# Substitutions in a helical minibinder against an AraC/XylS-type protein

The starting design was a 73-residue, three-helix minibinder set against an HTH araC/xylS-type domain-containing protein from Nostocales, or possibly one domain of it. It lay mostly along the target's N-terminal helical stretch and the loop that follows.

Target sequence: MDDWTWQSFVTEQIGEILALAPYLMHPPQKENIAQKIEQCILLFSRGSAKAFADLMYLSPSVPLDWRHGRALPVLNLLLRVCYRLSIPLLDFLTGNITIKQLQPLKDLPICQQYRKTNRPFDISQVQKLLETALLAEPPLSVRQVAKNIKYDITDLYRHFPDLCHKITARYKLYKKSNSI

Starting binder: PRESLKAYIVLAKQLLREMPDLPEGVKRYLIANIEIAEDDDLTDEEIQERVDREYREFRRWLREENRKHGLNQ

Co-folded model of the target and the binder:
Amino acid sequence: MDDWTWQSFVTEQIGEILALAPYLMHPPQKENIAQKIEQCILLFSRGSAKAFADLMYLSPSVPLDWRHGRALPVLNLLLRVCYRLSIPLLDFLTGNITIKQLQPLKDLPICQQYRKTNRPFDISQVQKLLETALLAEPPLSVRQVAKNIKYDITDLYRHFPDLCHKITARYKLYKKSNSI
Amino acid sequence: PRESLKAYIVLAKQLLREMPDLPEGVKRYLIANIEIAEDDDLTDEEIQERVDREYREFRRWLREENRKHGLNQ
């Protein structure tokens, strides 16, 4: 999906909502959003939050949190659900989902895939990636390394505190020697 | 009408923060609705009329942009 197709979709959804807003009686309600997410899980994934997460390229915990009301979808993720399922955002926010006929699922771009929190955490693989980062030129911070290898920085510090401290120490020394 | 519009412009403000690369015609439309919602001197009828006018102008702009990108409906 190109940038204009996504931007056009987002634009049309928000535009419709703002045009109708003066005539709507109620703001969006947290309970309605969770209820509609549950309806989508039932209809498109037979009630399986894991299957729904796979359908949306999300970790399994994300739809579970939405279903149980522990978190609301952020706007970007909600728009991805609306796009994938061909459901207007307005229907989500007003609670008036009427799915008369299932539409073919629209492709989500791979660059919009949610962070893979269910990615297998291979201790040996991640350790090798961090040991390689200690040799990087120029030196990188742990934040930059985590971004490059696509792991959560908190998980890196939790599993490899000594390696992360070595990476940080090398980076700080490099920054100091390049400063006047 | 004012209170409902104020509730929904939260989404417009969030979109401006999260997608700074939106086309200028989109940003103008979002900002126009924020300004309407925040103008405490407007009557309910004036709010509805100005929102409707802004949407018509926005739809005209969007249709032309879709045509330029080959997205005709």

Binder helix 1 covered a hydrophobic strip from target V10 to P28, helix 2 met target T11, G15 and L18, and helix 3 stretched from target Y23 to W4. All structures and binding effects were computed, with a model scoring the interface, and none was measured. Each candidate was made from and compared with the incumbent, the best design so far. Residues are the binder's unless marked as the target's.

## Helices 1 and 2 along the target helix

The first candidate combined Y8L and I9K. Y8 had nestled among target I17, A21, L24, P27 and P28 and hydrogen-bonded to the backbone of target H26, while I9 only grazed target L18. The pair ranked worse. Leucine kept just target I17 and A21, and lysine found no steady partner. Losing the ring's reach was the likely cost, though the substitutions were not separated.

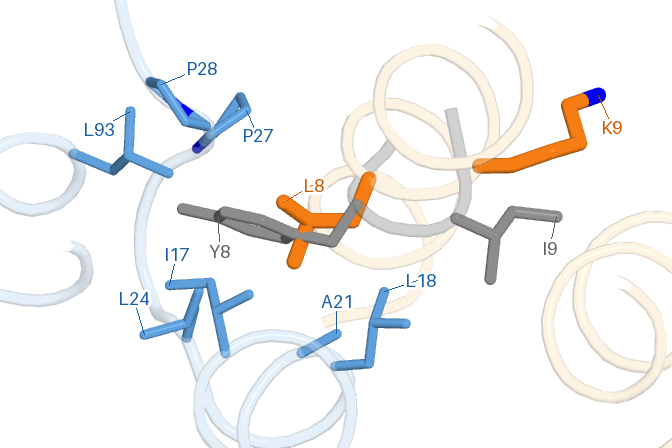
Y8L and I9K near target I17, L18, A21 and P28, with old side chains gray, new ones orange and target residues blue. The close-ups each come from a single predicted structure, whose polar contacts are dashed; the description keeps to bonds found in a majority of the models.

V26T changed a helix 2 valine that rested against target T11. Predicted binding was stronger, and this became the incumbent. Threonine kept the contact and added a hydrogen bond to target T11. It has nearly valine's shape, so it probably supplied a polar partner without disturbing the fit.

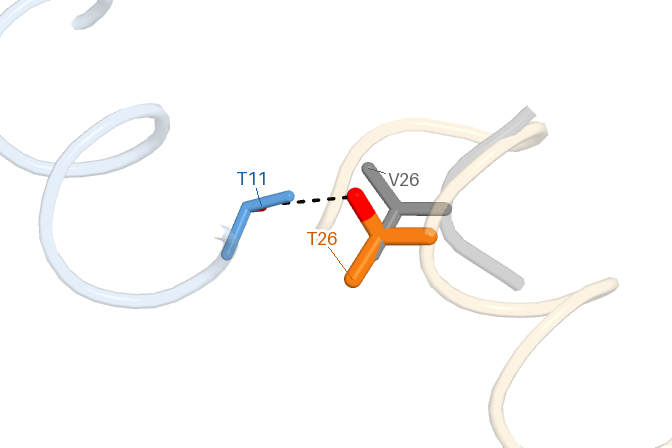
V26T beside target T11.

## Helix 3 between target Y23 and W4

Q48A shortened a glutamine lying against target Y23. The change was predicted to be harmless but, like every tie, was not kept. Alanine hardly reached the ring, suggesting that this contact contributed little.

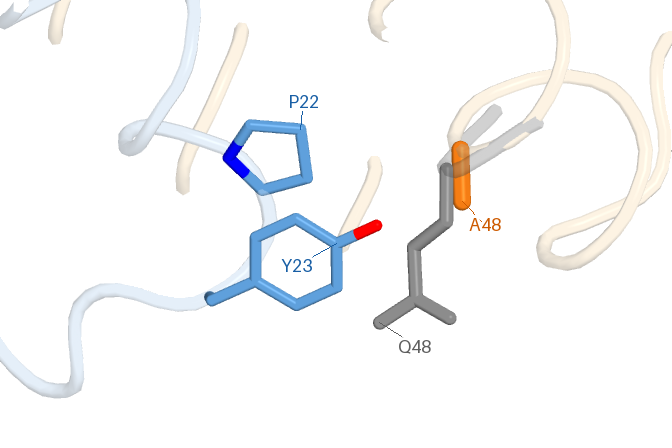
Q48A with target P22 and Y23.

D52, which hydrogen-bonded to the same target tyrosine, was lengthened by D52E. The ranking was essentially unchanged. Glutamate made the bond too, so either length could apparently place the carboxylate.

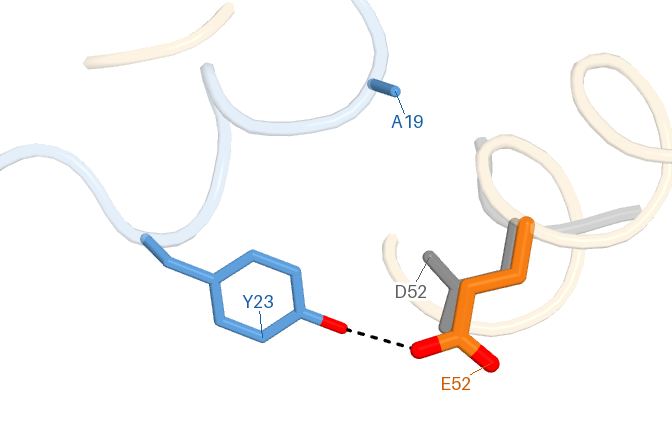
D52E near target A19 and Y23.

Farther along helix 3, E65D altered a residue leaning on target W4. This candidate was inferior by the score. Aspartate scarcely met the tryptophan, and binder P23 lost its own contact with that ring. Since the charge was the same, shorter reach was the likely cause.

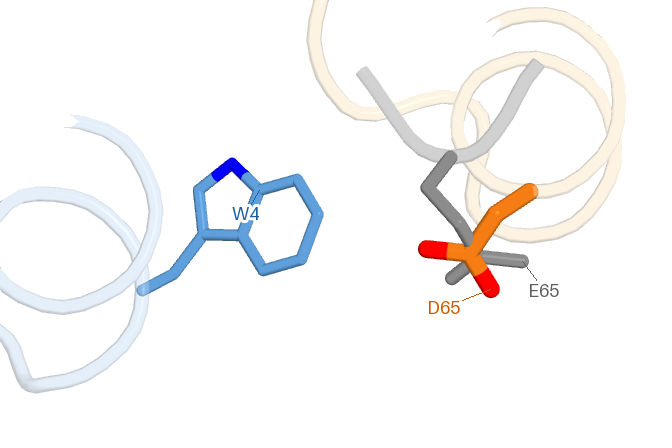
E65D next to target W4.

## The hydrophobic strip and its edges

L11D came paired with H69Q. L11 had sat at the fringe of target I14, I17, L75 and L93, and H69 lay against target W4. Predicted affinity was lower. Q69 still met target W4 and D11 contacted target L75, but Y8 lost target P27 and T94, and L15 lost target V10. A carboxylate is costly to desolvate among nonpolar groups, making L11D the likelier cause, although neither was tried alone.

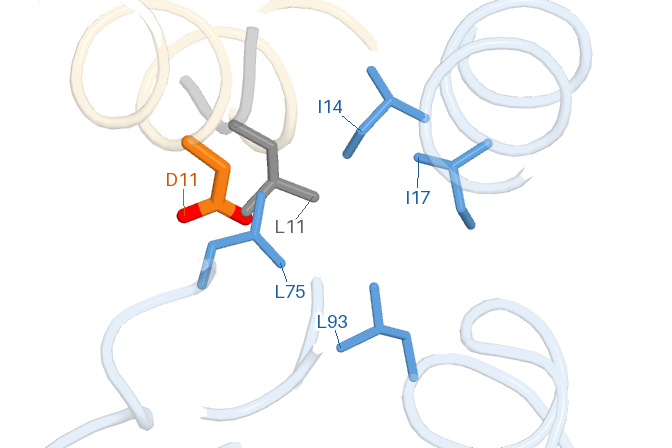
L11D among target I14, I17, L75 and L93.

L30A trimmed a helix 2 leucine that touched target I14. It ranked about level with the incumbent. Alanine merely brushed target L18, but new contacts elsewhere, including A12 with target L18 and L22 with target V10, may have compensated.

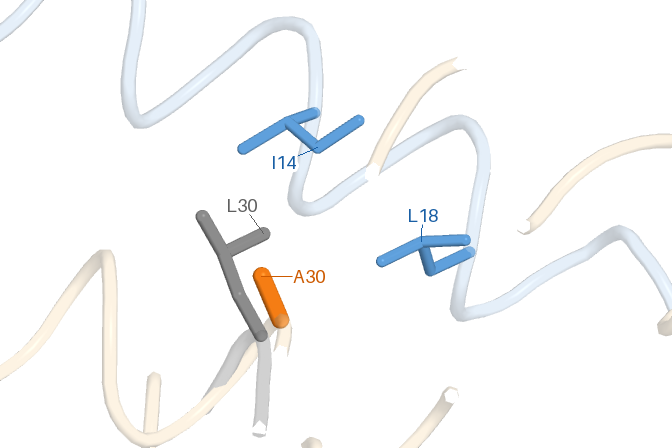
L30A with target I14 and L18.

Another candidate carried S4E and N33K. S4 had hydrogen-bonded to the backbone of target A21 and L24, and N33 touched target L18. Predicted binding stayed about the same. Glutamate gave up those bonds, while lysine kept its position's contact. Gains elsewhere, such as a bond from E18 to the backbone of target L75, possibly offset the loss.

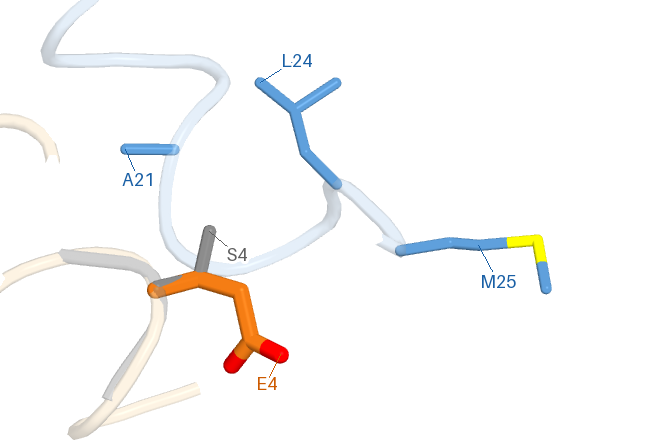
S4E near target A21, L24 and M25.

Y29T and R59S shrank two large side chains. Y29 had covered target G15 and L18 and bonded to the glycine's backbone, while R59 formed a salt bridge with target E12. Together they were predicted to be harmless. Neither replacement held a steady target contact, and a new contact between L5 and target P22 hardly explains the tolerance.

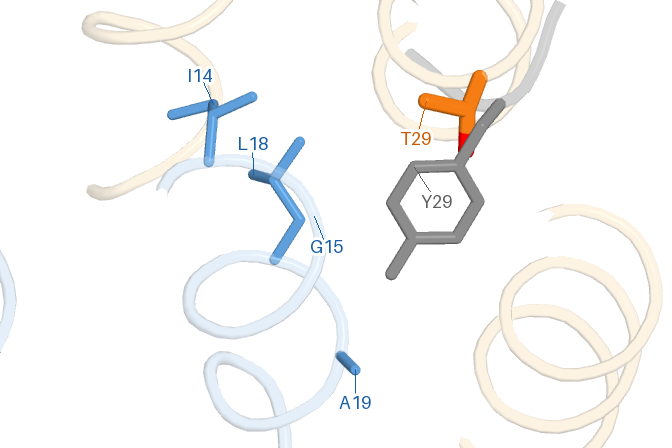
Y29T facing target I14, G15, L18 and A19.

## Binder loops near the target's N-terminus

In the binder's tail, L71I replaced a leucine adjoining target W4. Predicted affinity held steady. Isoleucine touched the ring as well, so the branching of this hydrophobic side chain seemed unimportant.

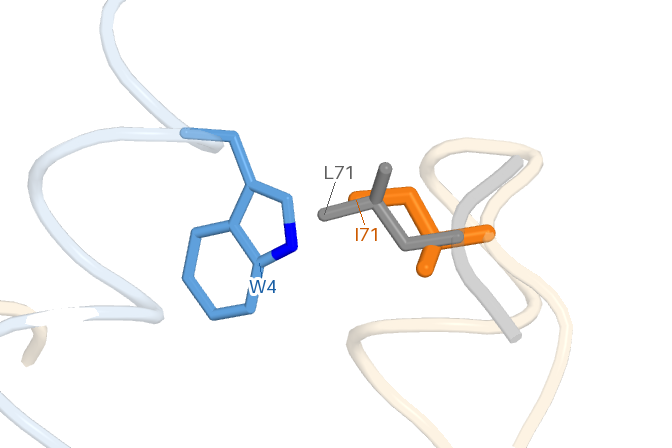
L71I at target W4, with the old binder laid onto the new pose.

M19R and L30V were made together. M19, in the loop after helix 1, had contacted target W6 and V10, and L30 met target I14. The result was superior by the score, so both joined V26T in the incumbent. Arginine stayed against target W6, formed a salt bridge with target D2, and hydrogen-bonded to target Q7 and N76. Valine touched target I14 and L18. Arginine's long stem and polar tip plausibly suited this mixed surface, but valine may share the credit.

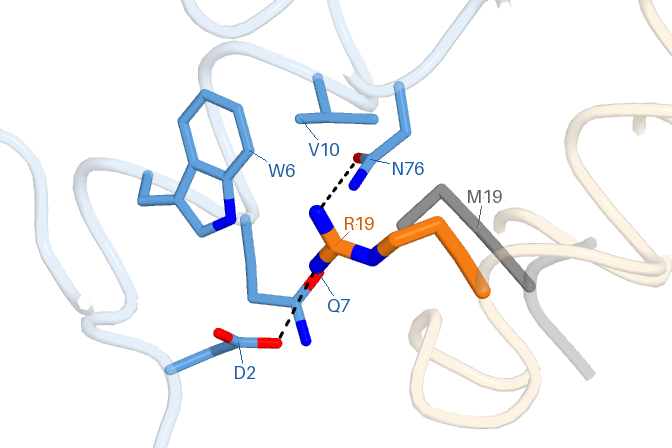
M19R among target D2, W6, Q7, V10 and N76.

## Helix 1 and the target W4 patch

S4G removed a side chain that by then bonded to the backbone of target L24 and H26. It was predicted to be harmful. Glycine made only marginal contact, and P1 slipped off target L24 and M25. Because the earlier S4E candidate had shed serine's bonds without penalty, glycine's flexibility at the start of a helix may also have mattered.

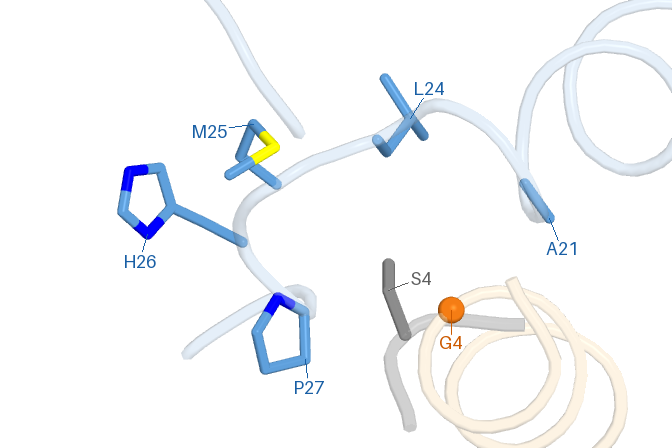
S4G beside target A21, L24, M25 and H26.

E65K reversed the charge of the glutamate flanking target W4. The candidate tied with the incumbent. Lysine preserved the contact that aspartate had largely lost, supporting the inference that length counted for more than charge here.

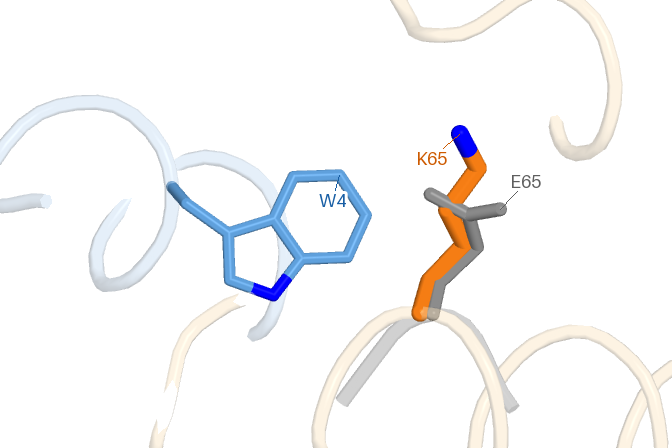
E65K alongside target W4.

Y8N replaced the tyrosine, then surrounded by target I17, A21, L24, P28 and L93. Predicted binding was weaker. Asparagine bonded to the backbone of target I17 and touched target A21, but left the rest of the pocket, and A7 lost target P27. As the Y8L candidate had suggested, this site seemed to need a large ring.

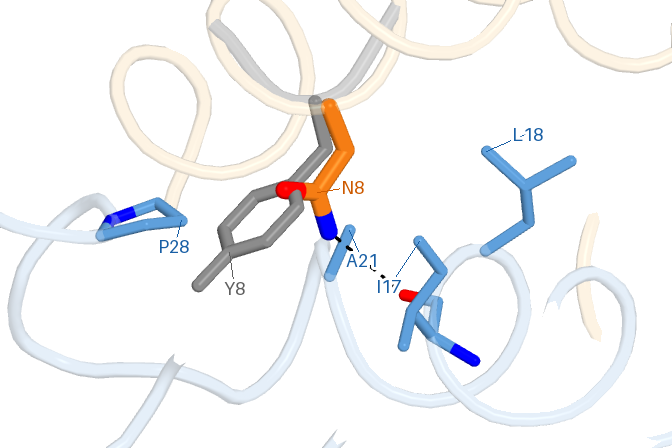
Y8N near target I17, L18, A21 and P28, with the old binder superposed on the new pose.

E18K changed a glutamate at the end of helix 1 that bonded to the backbone of target N76. It ranked better and was kept. Lysine itself only skimmed that residue, but Q14 gained a bond to the backbone of target L75, and L15 reached target N76 and L79. D21 also no longer sat close to the like-charged target D2. The benefit was probably indirect, through better seating and less repulsion.

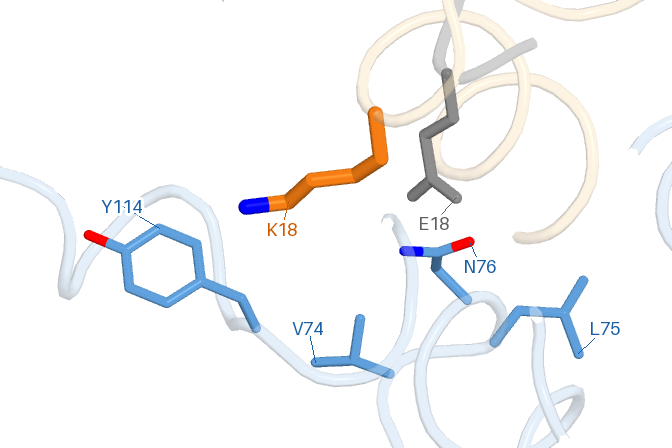
E18K with target V74, L75, N76 and Y114.

## The whole interface

The best design carried E18K, M19R, V26T and L30V. It ranked far better than the start, and its interface was predicted with confidence.

Final binder: PRESLKAYIVLAKQLLRKRPDLPEGTKRYVIANIEIAEDDDLTDEEIQERVDREYREFRRWLREENRKHGLNQ

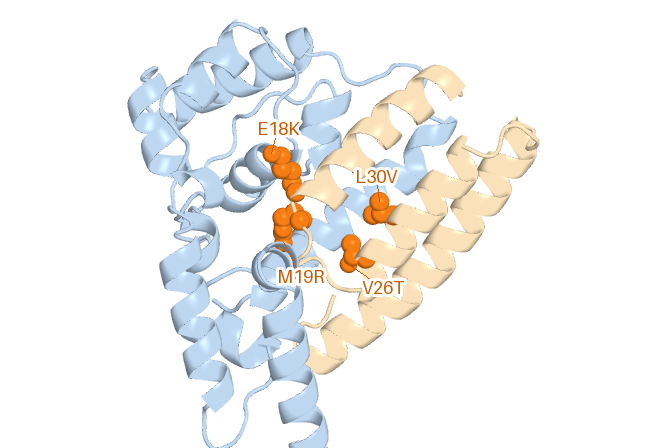
The final complex, target pale blue and binder pale orange, with side chains that differ from the start as orange spheres.

The predictions favored a hydrophobic center: tyrosine at binder position 8 between target I17 and P28, with leucines at 11 and 15 nearby. Around it they favored threonine at 26 to bond with target T11, lysine over glutamate at 18, and arginine at 19 together with valine at 30. That arginine retained target W6, Q7 and N76 in the final model, though not its salt bridge. Beside target W4, position 65 did best with a long side chain of either charge.

Positions 29, 33, 48, 52, 59 and 71 tolerated the substitutions tried, so a visible contact was not always an important one. The predictions argued against a smaller residue at 8, glycine at 4, aspartate at 65 and, less certainly, a negative charge at 11 in the hydrophobic strip.